Scientist: The starting design is a nanobody against a bacterial Shedu protein SduA C-terminal domain-containing protein.

Target: MKLTPAREVYEKLRARDPLKDFFSLWDDVRPSDVETLRHVLNTATREEDIQQFLQKNPSLLIQHLGGGHGRWIIPKQRLGSEHVTDFMIADCDSMGFHWTAVELESPLATMFTKAGNPSATLNHAIRQIRDWRIWLSRNQNYAARPRSEDGLGLTDIDAEVPGLILMGRRATESEDTRHMRRQISRESKIEIHTFDFLLDALTGRLASLDERRNWDAAT

Starting binder: QVQLVESGGGVVQPGRSLRLSCAASGFTFSNRPMGWYRQAPGKQRELVARIRAHLNFGNYADSVKGRFTISRDNSKNTMYLQMNSLKPEDTAVYYCAAEPNVGGFIVILHWGQGTQVTVSS

Predicted complex (target, then binder):
Amino acid sequence: MKLTPAREVYEKLRARDPLKDFFSLWDDVRPSDVETLRHVLNTATREEDIQQFLQKNPSLLIQHLGGGHGRWIIPKQRLGSEHVTDFMIADCDSMGFHWTAVELESPLATMFTKAGNPSATLNHAIRQIRDWRIWLSRNQNYAARPRSEDGLGLTDIDAEVPGLILMGRRATESEDTRHMRRQISRESKIEIHTFDFLLDALTGRLASLDERRNWDAAT
Amino acid sequence: QVQLVESGGGVVQPGRSLRLSCAASGFTFSNRPMGWYRQAPGKQRELVARIRAHLNFGNYADSVKGRFTISRDNSKNTMYLQMNSLKPEDTAVYYCAAEPNVGGFIVILHWGQGTQVTVSS
Repeated sequence: MKLTPAREVYEKLRARDPLKDFFSLWDDVRPSDVETLRHVLNTATREEDIQQFLQKNPSLLIQHLGGGHGRWIIPKQRLGSEHVTDFMIADCDSMGFHWTAVELESPLATMFTKAGNPSATLNHAIRQIRDWRIWLSRNQNYAARPRSEDGLGLTDIDAEVPGLILMGRRATESEDTRHMRRQISRESKIEIHTFDFLLDALTGRLASLDERRNWDAAT
Repeated sequence: QVQLVESGGGVVQPGRSLRLSCAASGFTFSNRPMGWYRQAPGKQRELVARIRAHLNFGNYADSVKGRFTISRDNSKNTMYLQMNSLKPEDTAVYYCAAEPNVGGFIVILHWGQGTQVTVSS
């Protein structure tokens, strides 16, 4: 069985997708995107620089996502008048939509103090995600309601939405932070990575696309 | 050559636990979302749990939430399914799979051979 290009499958479904304006093709990436993304990460000094770049290049944020039915990215999703996320991202499979709330911090920030405690910047990011969850727990019907019905369109959103925090760069991160980040993830459902996470995901996706082409050629 | 090999199935009494493993080779495991599927006799294969490539938490079918836990160890190219409080309705062949492609609704690039789980008194 040959794979149908993702674009062709999605175009047949587009009229029915309540989130069609936020859909992003996961295979809309090129090897040259690696160097473009690396350059942006090496030159950015504020999280807004990266946020605006990803808003213009949404495929580069979602390469770690799965979901055979599609991928979505909503920049600057407001949660009432109190909160705005940097991104809400999703993939979709036979179990429905699976959301992640994304918070970006400075590419120059550190995750942990010398004493091994979460930095002020990391604590702030974690608090924001927890505040978003509190808002969602109180407003879940409104958040999940389709946008055509004056809701936020976050179909299937769970109030305990998983979080993803991107901050700092691998070159400046201590090797000891991996265990501390994993402990936080286990306790809170918040993943903490440097921005190099995006390069890793992109590179892996490009390799997976090469593997898929080889499979198609053999079948 | 892509290979997915499931293990850890068996016959157990209701209420007991099993841990399934899926050993992967022939592709870049650390960058690939993965899932566990199951197929009971006479039924269609269904997604039970999935885990993203870089995030250490899973998504679960309602029938297994709170009882099953998916995990991965990228250093060993292995995905796991911890199955607690097993029920007779969990009886099925369990398959690991690499992420479905958006290019079609029936697009699992690679399946394992499956491992039988039987829950009976």

How does it sit?

Colleague: Structures and binding changes here are all computed, not measured. Numbering runs sequentially along each chain. In the binder's CDR2 loop, R50 forms salt bridges with target D91 and D93, and R52 with D91, while H54, L55 and F57 cover a patch including target H64, P162, E191 and F197. CDR1 meets a target helix at G204 and E211, and CDR3 reaches target L3, V9 and W26. Each round tests a binder mutation against the template, the best design so far.

Scientist: Is P100->Q, in CDR3, predicted to improve on the template?

Colleague: No, it's a step backward. The proline only grazes target R71, yet with glutamine the binder cannot be placed confidently. The ring may help shape the loop.

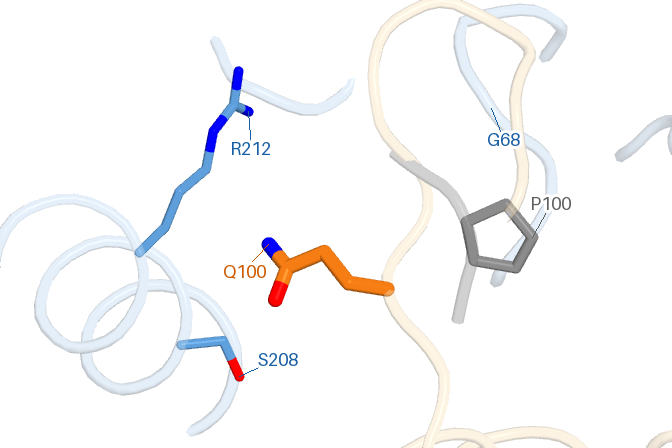
P100->Q near target G68, S208 and R212, with the old side chain gray, the new one orange and target residues blue. Only one of the repeated predictions is pictured each time, with dashes for its possible hydrogen bonds; the discussion ignores those that don't recur across predictions.

Scientist: Would L55->D, in CDR2, hurt how the binder sticks?

Colleague: Yes, it's predicted to hurt badly. Leucine rests against target H64, E191 and F197, and the variant has no reliable placement. Aspartate probably sacrifices nonpolar packing while bringing a negative charge beside E191.

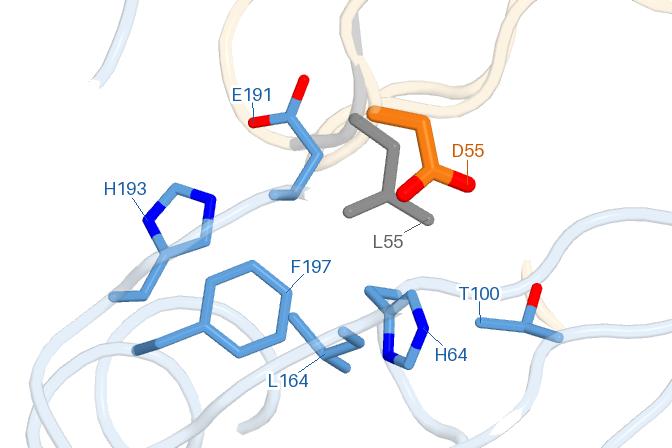
L55->D laid onto the earlier pose, near target H64, E191 and F197.

Scientist: Is N101->K, in CDR3, harmful or helpful to the complex?

Colleague: Harmful, by prediction. Asparagine just brushes target W26, and with lysine the binding arrangement is uncertain. So faint a contact doesn't explain the loss.

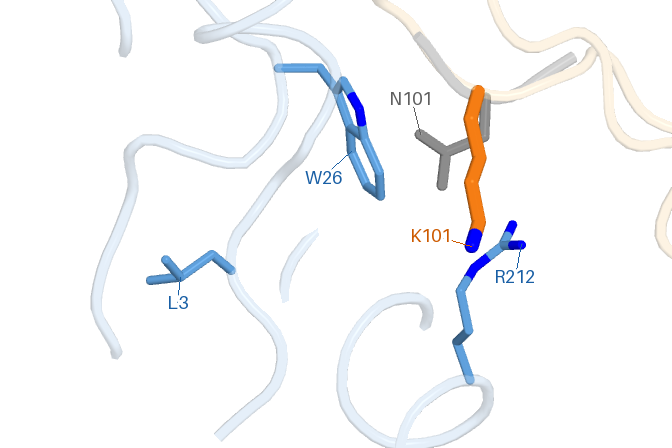
N101->K near target L3, W26 and R212.

Scientist: Does T28->H, in CDR1, leave binding increased, decreased or unchanged?

Colleague: Predicted binding is about unchanged. Either residue only skims target E211, so there seems little to gain or lose. Threonine stays.

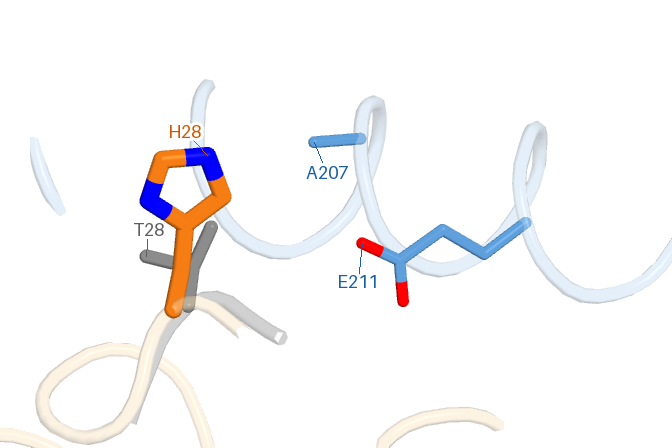
T28->H near target A207 and E211.

Scientist: What happens to binding with N31->Y, also in CDR1?

Colleague: It's expected to stay put. Tyrosine lies against target G204 as asparagine does. Binder R32 loses its salt bridge to target E211, which suggests that bridge is dispensable. The template keeps asparagine.

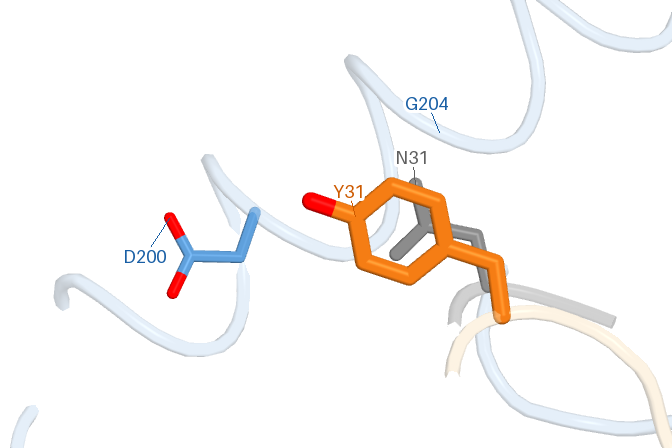
N31->Y near target D200 and G204.

Scientist: True or false: L109->V, in CDR3, would outperform the template.

Colleague: False, they're predicted to tie. Neither side chain keeps a lasting contact with the target, so shortening it presumably matters little. Leucine stays.

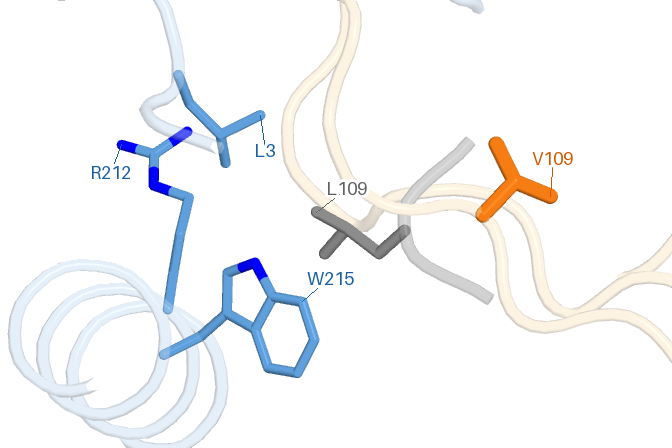
L109->V with target L3, R212 and W215.

Scientist: Is F57->R, in CDR2, a predicted improvement?

Colleague: No, a large step backward. The ring sits against target P162 and E191, and arginine yields no convincing fit. Although arginine could in principle pair with glutamate, this spot seems to prefer a flat, nonpolar face.

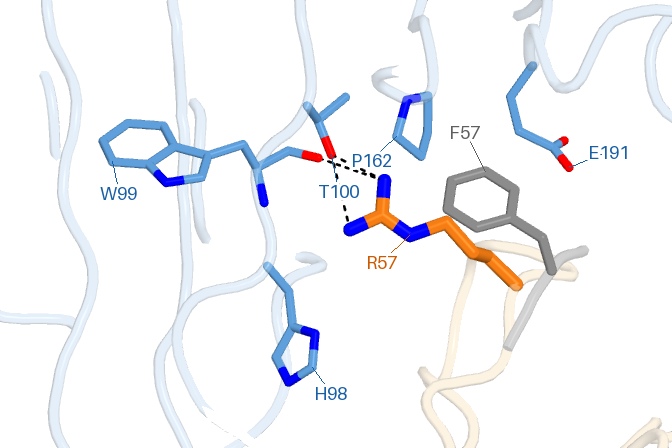
F57->R near target H98, P162 and E191.

Scientist: Would N101->P hurt the binder's hold?

Colleague: No, it's predicted to help, and it becomes the template. In place of a glancing touch on target W26, proline nestles against S208, R212 and W215 and makes a backbone hydrogen bond with R205. Binder T28 and N31 gain hydrogen bonds to target E211 and the G204 backbone, respectively, and binder R50 adds packing against target D93. Proline's restricted backbone may settle CDR3 against the helix.

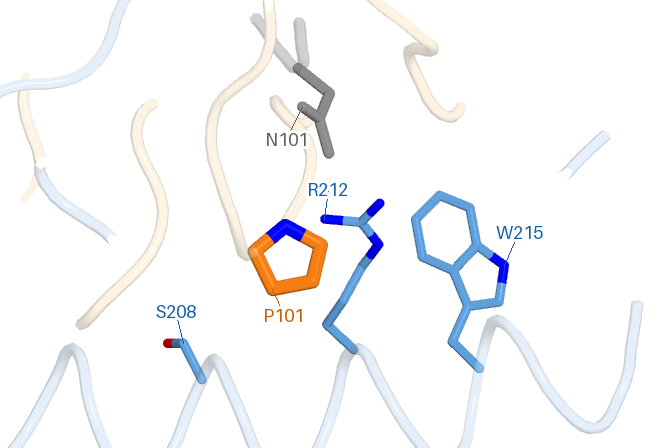
N101->P near target S208, R212 and W215, with the old binder laid onto the new pose.

Scientist: Is N59->T, in CDR2, harmful or helpful?

Colleague: Very harmful, in the prediction. Asparagine leans on target H98, and with threonine no dependable arrangement emerges. Its branch close to the backbone may fit poorly there.

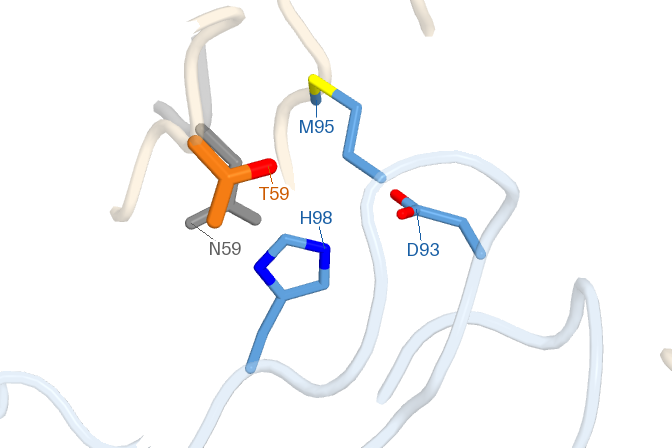
N59->T near target D93, M95 and H98.

Scientist: How would you classify binding with N59->S?

Colleague: Predicted to be sharply decreased. Again the binder can't be placed with confidence. Serine is unbranched, so branching alone can't explain both results. More likely, both replacements lack the reach and flat amide that asparagine presents to target H98.

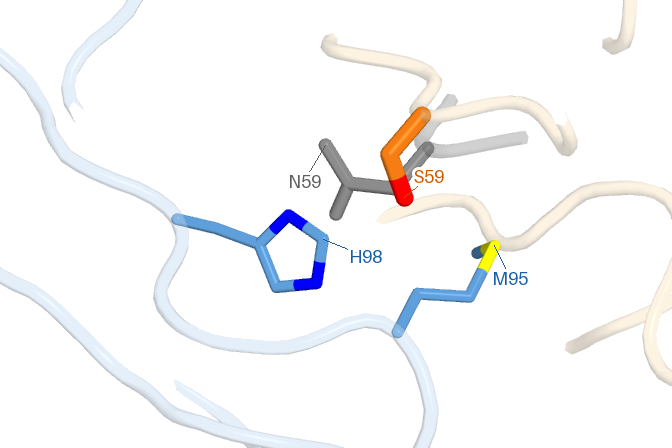
N59->S near target M95 and H98.

Scientist: What happens if F57->R goes into the template carrying P101?

Colleague: Predicted binding falls steeply here too. The ring now contacts target K189 and I190 as well as P162 and E191, while arginine leaves the placement unresolved. The preference for phenylalanine holds in both backgrounds.

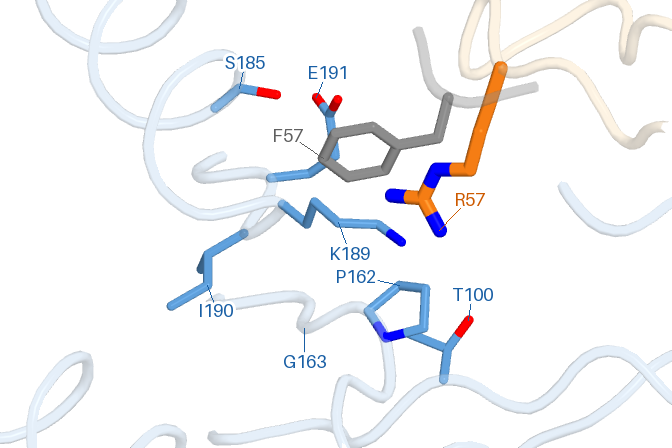
F57->R near target P162, K189, I190 and E191.

Scientist: True or false: F105->E, in CDR3, would outperform the template.

Colleague: True, it's predicted to, and it's carried forward. Phenylalanine touches target V9, Y10, L13 and H69, with a backbone hydrogen bond to G68, whereas glutamate has no stable partner. Binder R32 also loses its bridge to target E211, R50 its packing against target D93, and P101 its contact with target W215. These losses don't explain the gain, though glutamate would suit a position facing water.

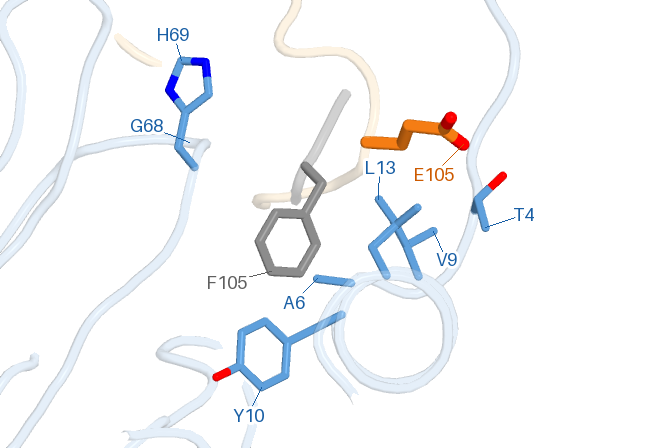
F105->E with target V9, Y10, L13, G68 and H69.

Scientist: Is P101->D predicted to be an improvement?

Colleague: No, roughly equal, so proline stays. Proline's backbone hydrogen bond with target R205 and its packing against S208, L209 and R212 give way to a backbone hydrogen bond with W26. That bond, or a negative charge near the target's arginines, may compensate.

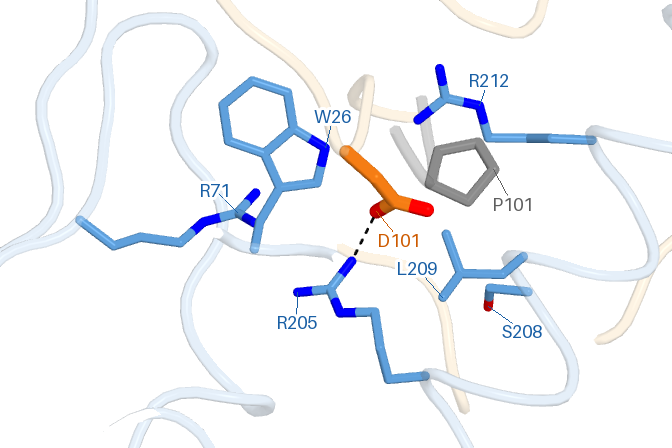
P101->D near target W26, R205, S208 and R212.

Scientist: Would going back with P101->N hurt?

Colleague: Yes, it's predicted to hurt. Asparagine gives up the helix packing and only grazes target W26 and R205, and binder T28 loses its backbone hydrogen bond with target E211. Having neither proline's rigidity nor aspartate's charge may be the problem.

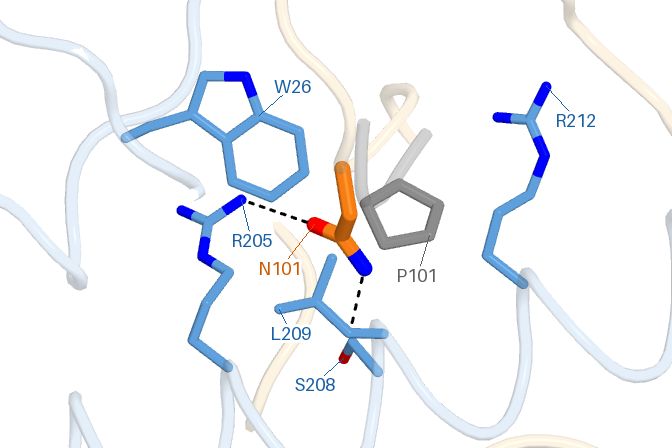
P101->N near target W26, R205, L209 and R212.

Scientist: Is R52->S, in CDR2, harmful or helpful?

Colleague: Predicted to be severely harmful. Arginine pairs with target D91, lies along L65 and hydrogen bonds to the H98 backbone, while serine scarcely reaches H64. Binder H54 also loses contact with target D200. Binder R32 and V102 gain contacts with target E211 and R212, respectively, but these apparently can't replace a long, positive anchor.

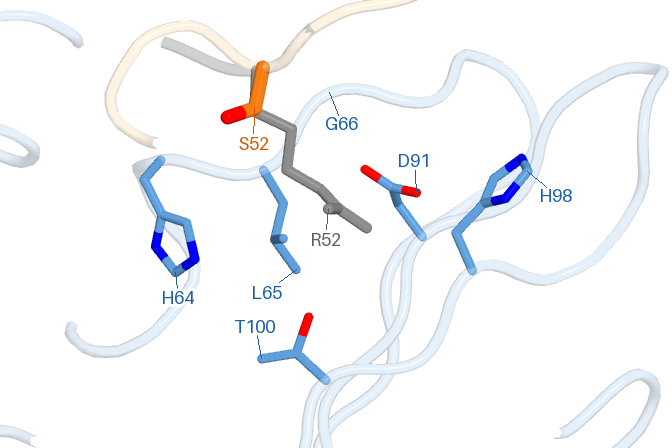
R52->S near target H64, L65, D91 and H98.

Scientist: With P101->S, is binding increased, decreased or unchanged?

Colleague: Decreased, as modelled. Serine merely skims target W26 and the helix residues that proline engages, although binder R32 regains its bridge to target E211. Like asparagine, it is neutral and more flexible than proline, which may leave the loop loosely seated.

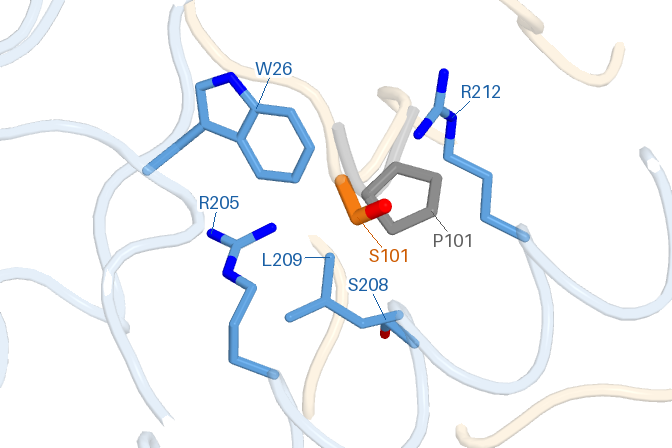
P101->S near target W26, R205, S208, L209 and R212.

Scientist: What does E99->H, in CDR3, do to binding?

Colleague: Predicted binding drops a long way. Glutamate hydrogen bonds to the backbone of target G67, and histidine finds no lasting contact. Binder F57 picks up target I190, but T28 loses its backbone bond with target E211, and framework L47 its contact with target D93. The carboxylate probably pins the base of CDR3 to this glycine-rich target loop.

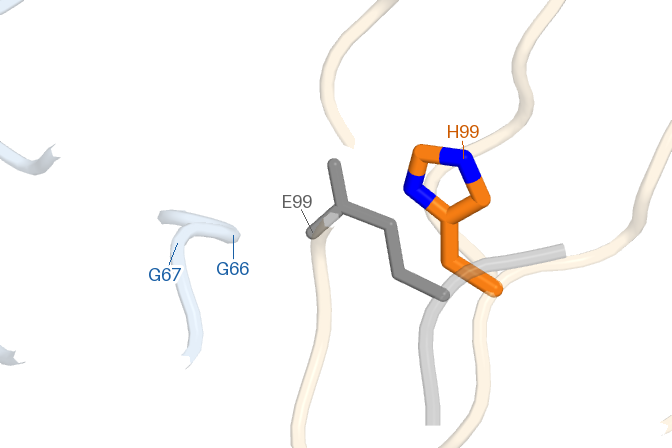
E99->H near target G66 and G67.

Scientist: True or false: R32->Y, in CDR1, would outperform the template.

Colleague: True, it's expected to bind better, and it's kept. Arginine here hardly touches target S208, whereas tyrosine rests against it and hydrogen bonds to E211. Binder V2 gains contact with target W215, and F57 with target G163. Tyrosine seems to suit this helix by offering a ring for packing and a hydroxyl for the glutamate.

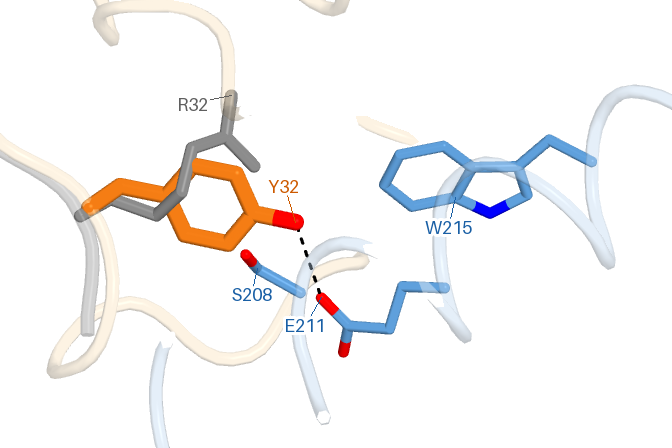
R32->Y near target S208, E211 and W215.

Scientist: Which design ranks best overall?

Colleague: The one with N101->P + F105->E + R32->Y. It's predicted to bind far better than the start, with moderate confidence in the modelled interface.

Final binder: QVQLVESGGGVVQPGRSLRLSCAASGFTFSNYPMGWYRQAPGKQRELVARIRAHLNFGNYADSVKGRFTISRDNSKNTMYLQMNSLKPEDTAVYYCAAEPPVGGEIVILHWGQGTQVTVSS

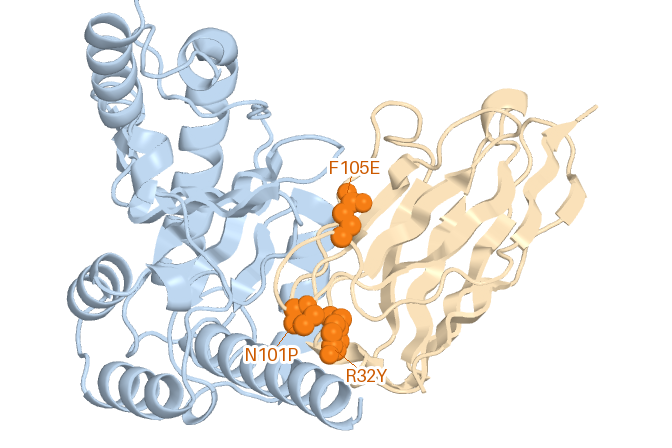
The whole final complex, with the target pale blue, the binder pale orange and side chains that differ from the start as orange spheres.

Scientist: What does this target want from a binder?

Colleague: The predictions favor a CDR2 that combines charge with nonpolar packing: a long, positive R52 for target D91, hydrophobic L55 by target H64 and F197, aromatic F57 by target P162, and the N59 amide against target H98. Binder R50 and H54 also sit in this interface, but no round tests them. In CDR3, they favor E99 reaching the target's G67 backbone, and P100 despite its scant contact.

Along the target helix, they favor tyrosine at binder position 32 and proline at 101, where aspartate does about as well. At binder position 105, glutamate ranks above phenylalanine, so more contact need not mean better predicted binding. The mutations tried at 28, 31 and 109 make little difference.

They argue against aspartate at binder position 55, arginine at 57, shorter side chains at 52 or 59, histidine at 99, glutamine at 100, and lysine, asparagine or serine at 101.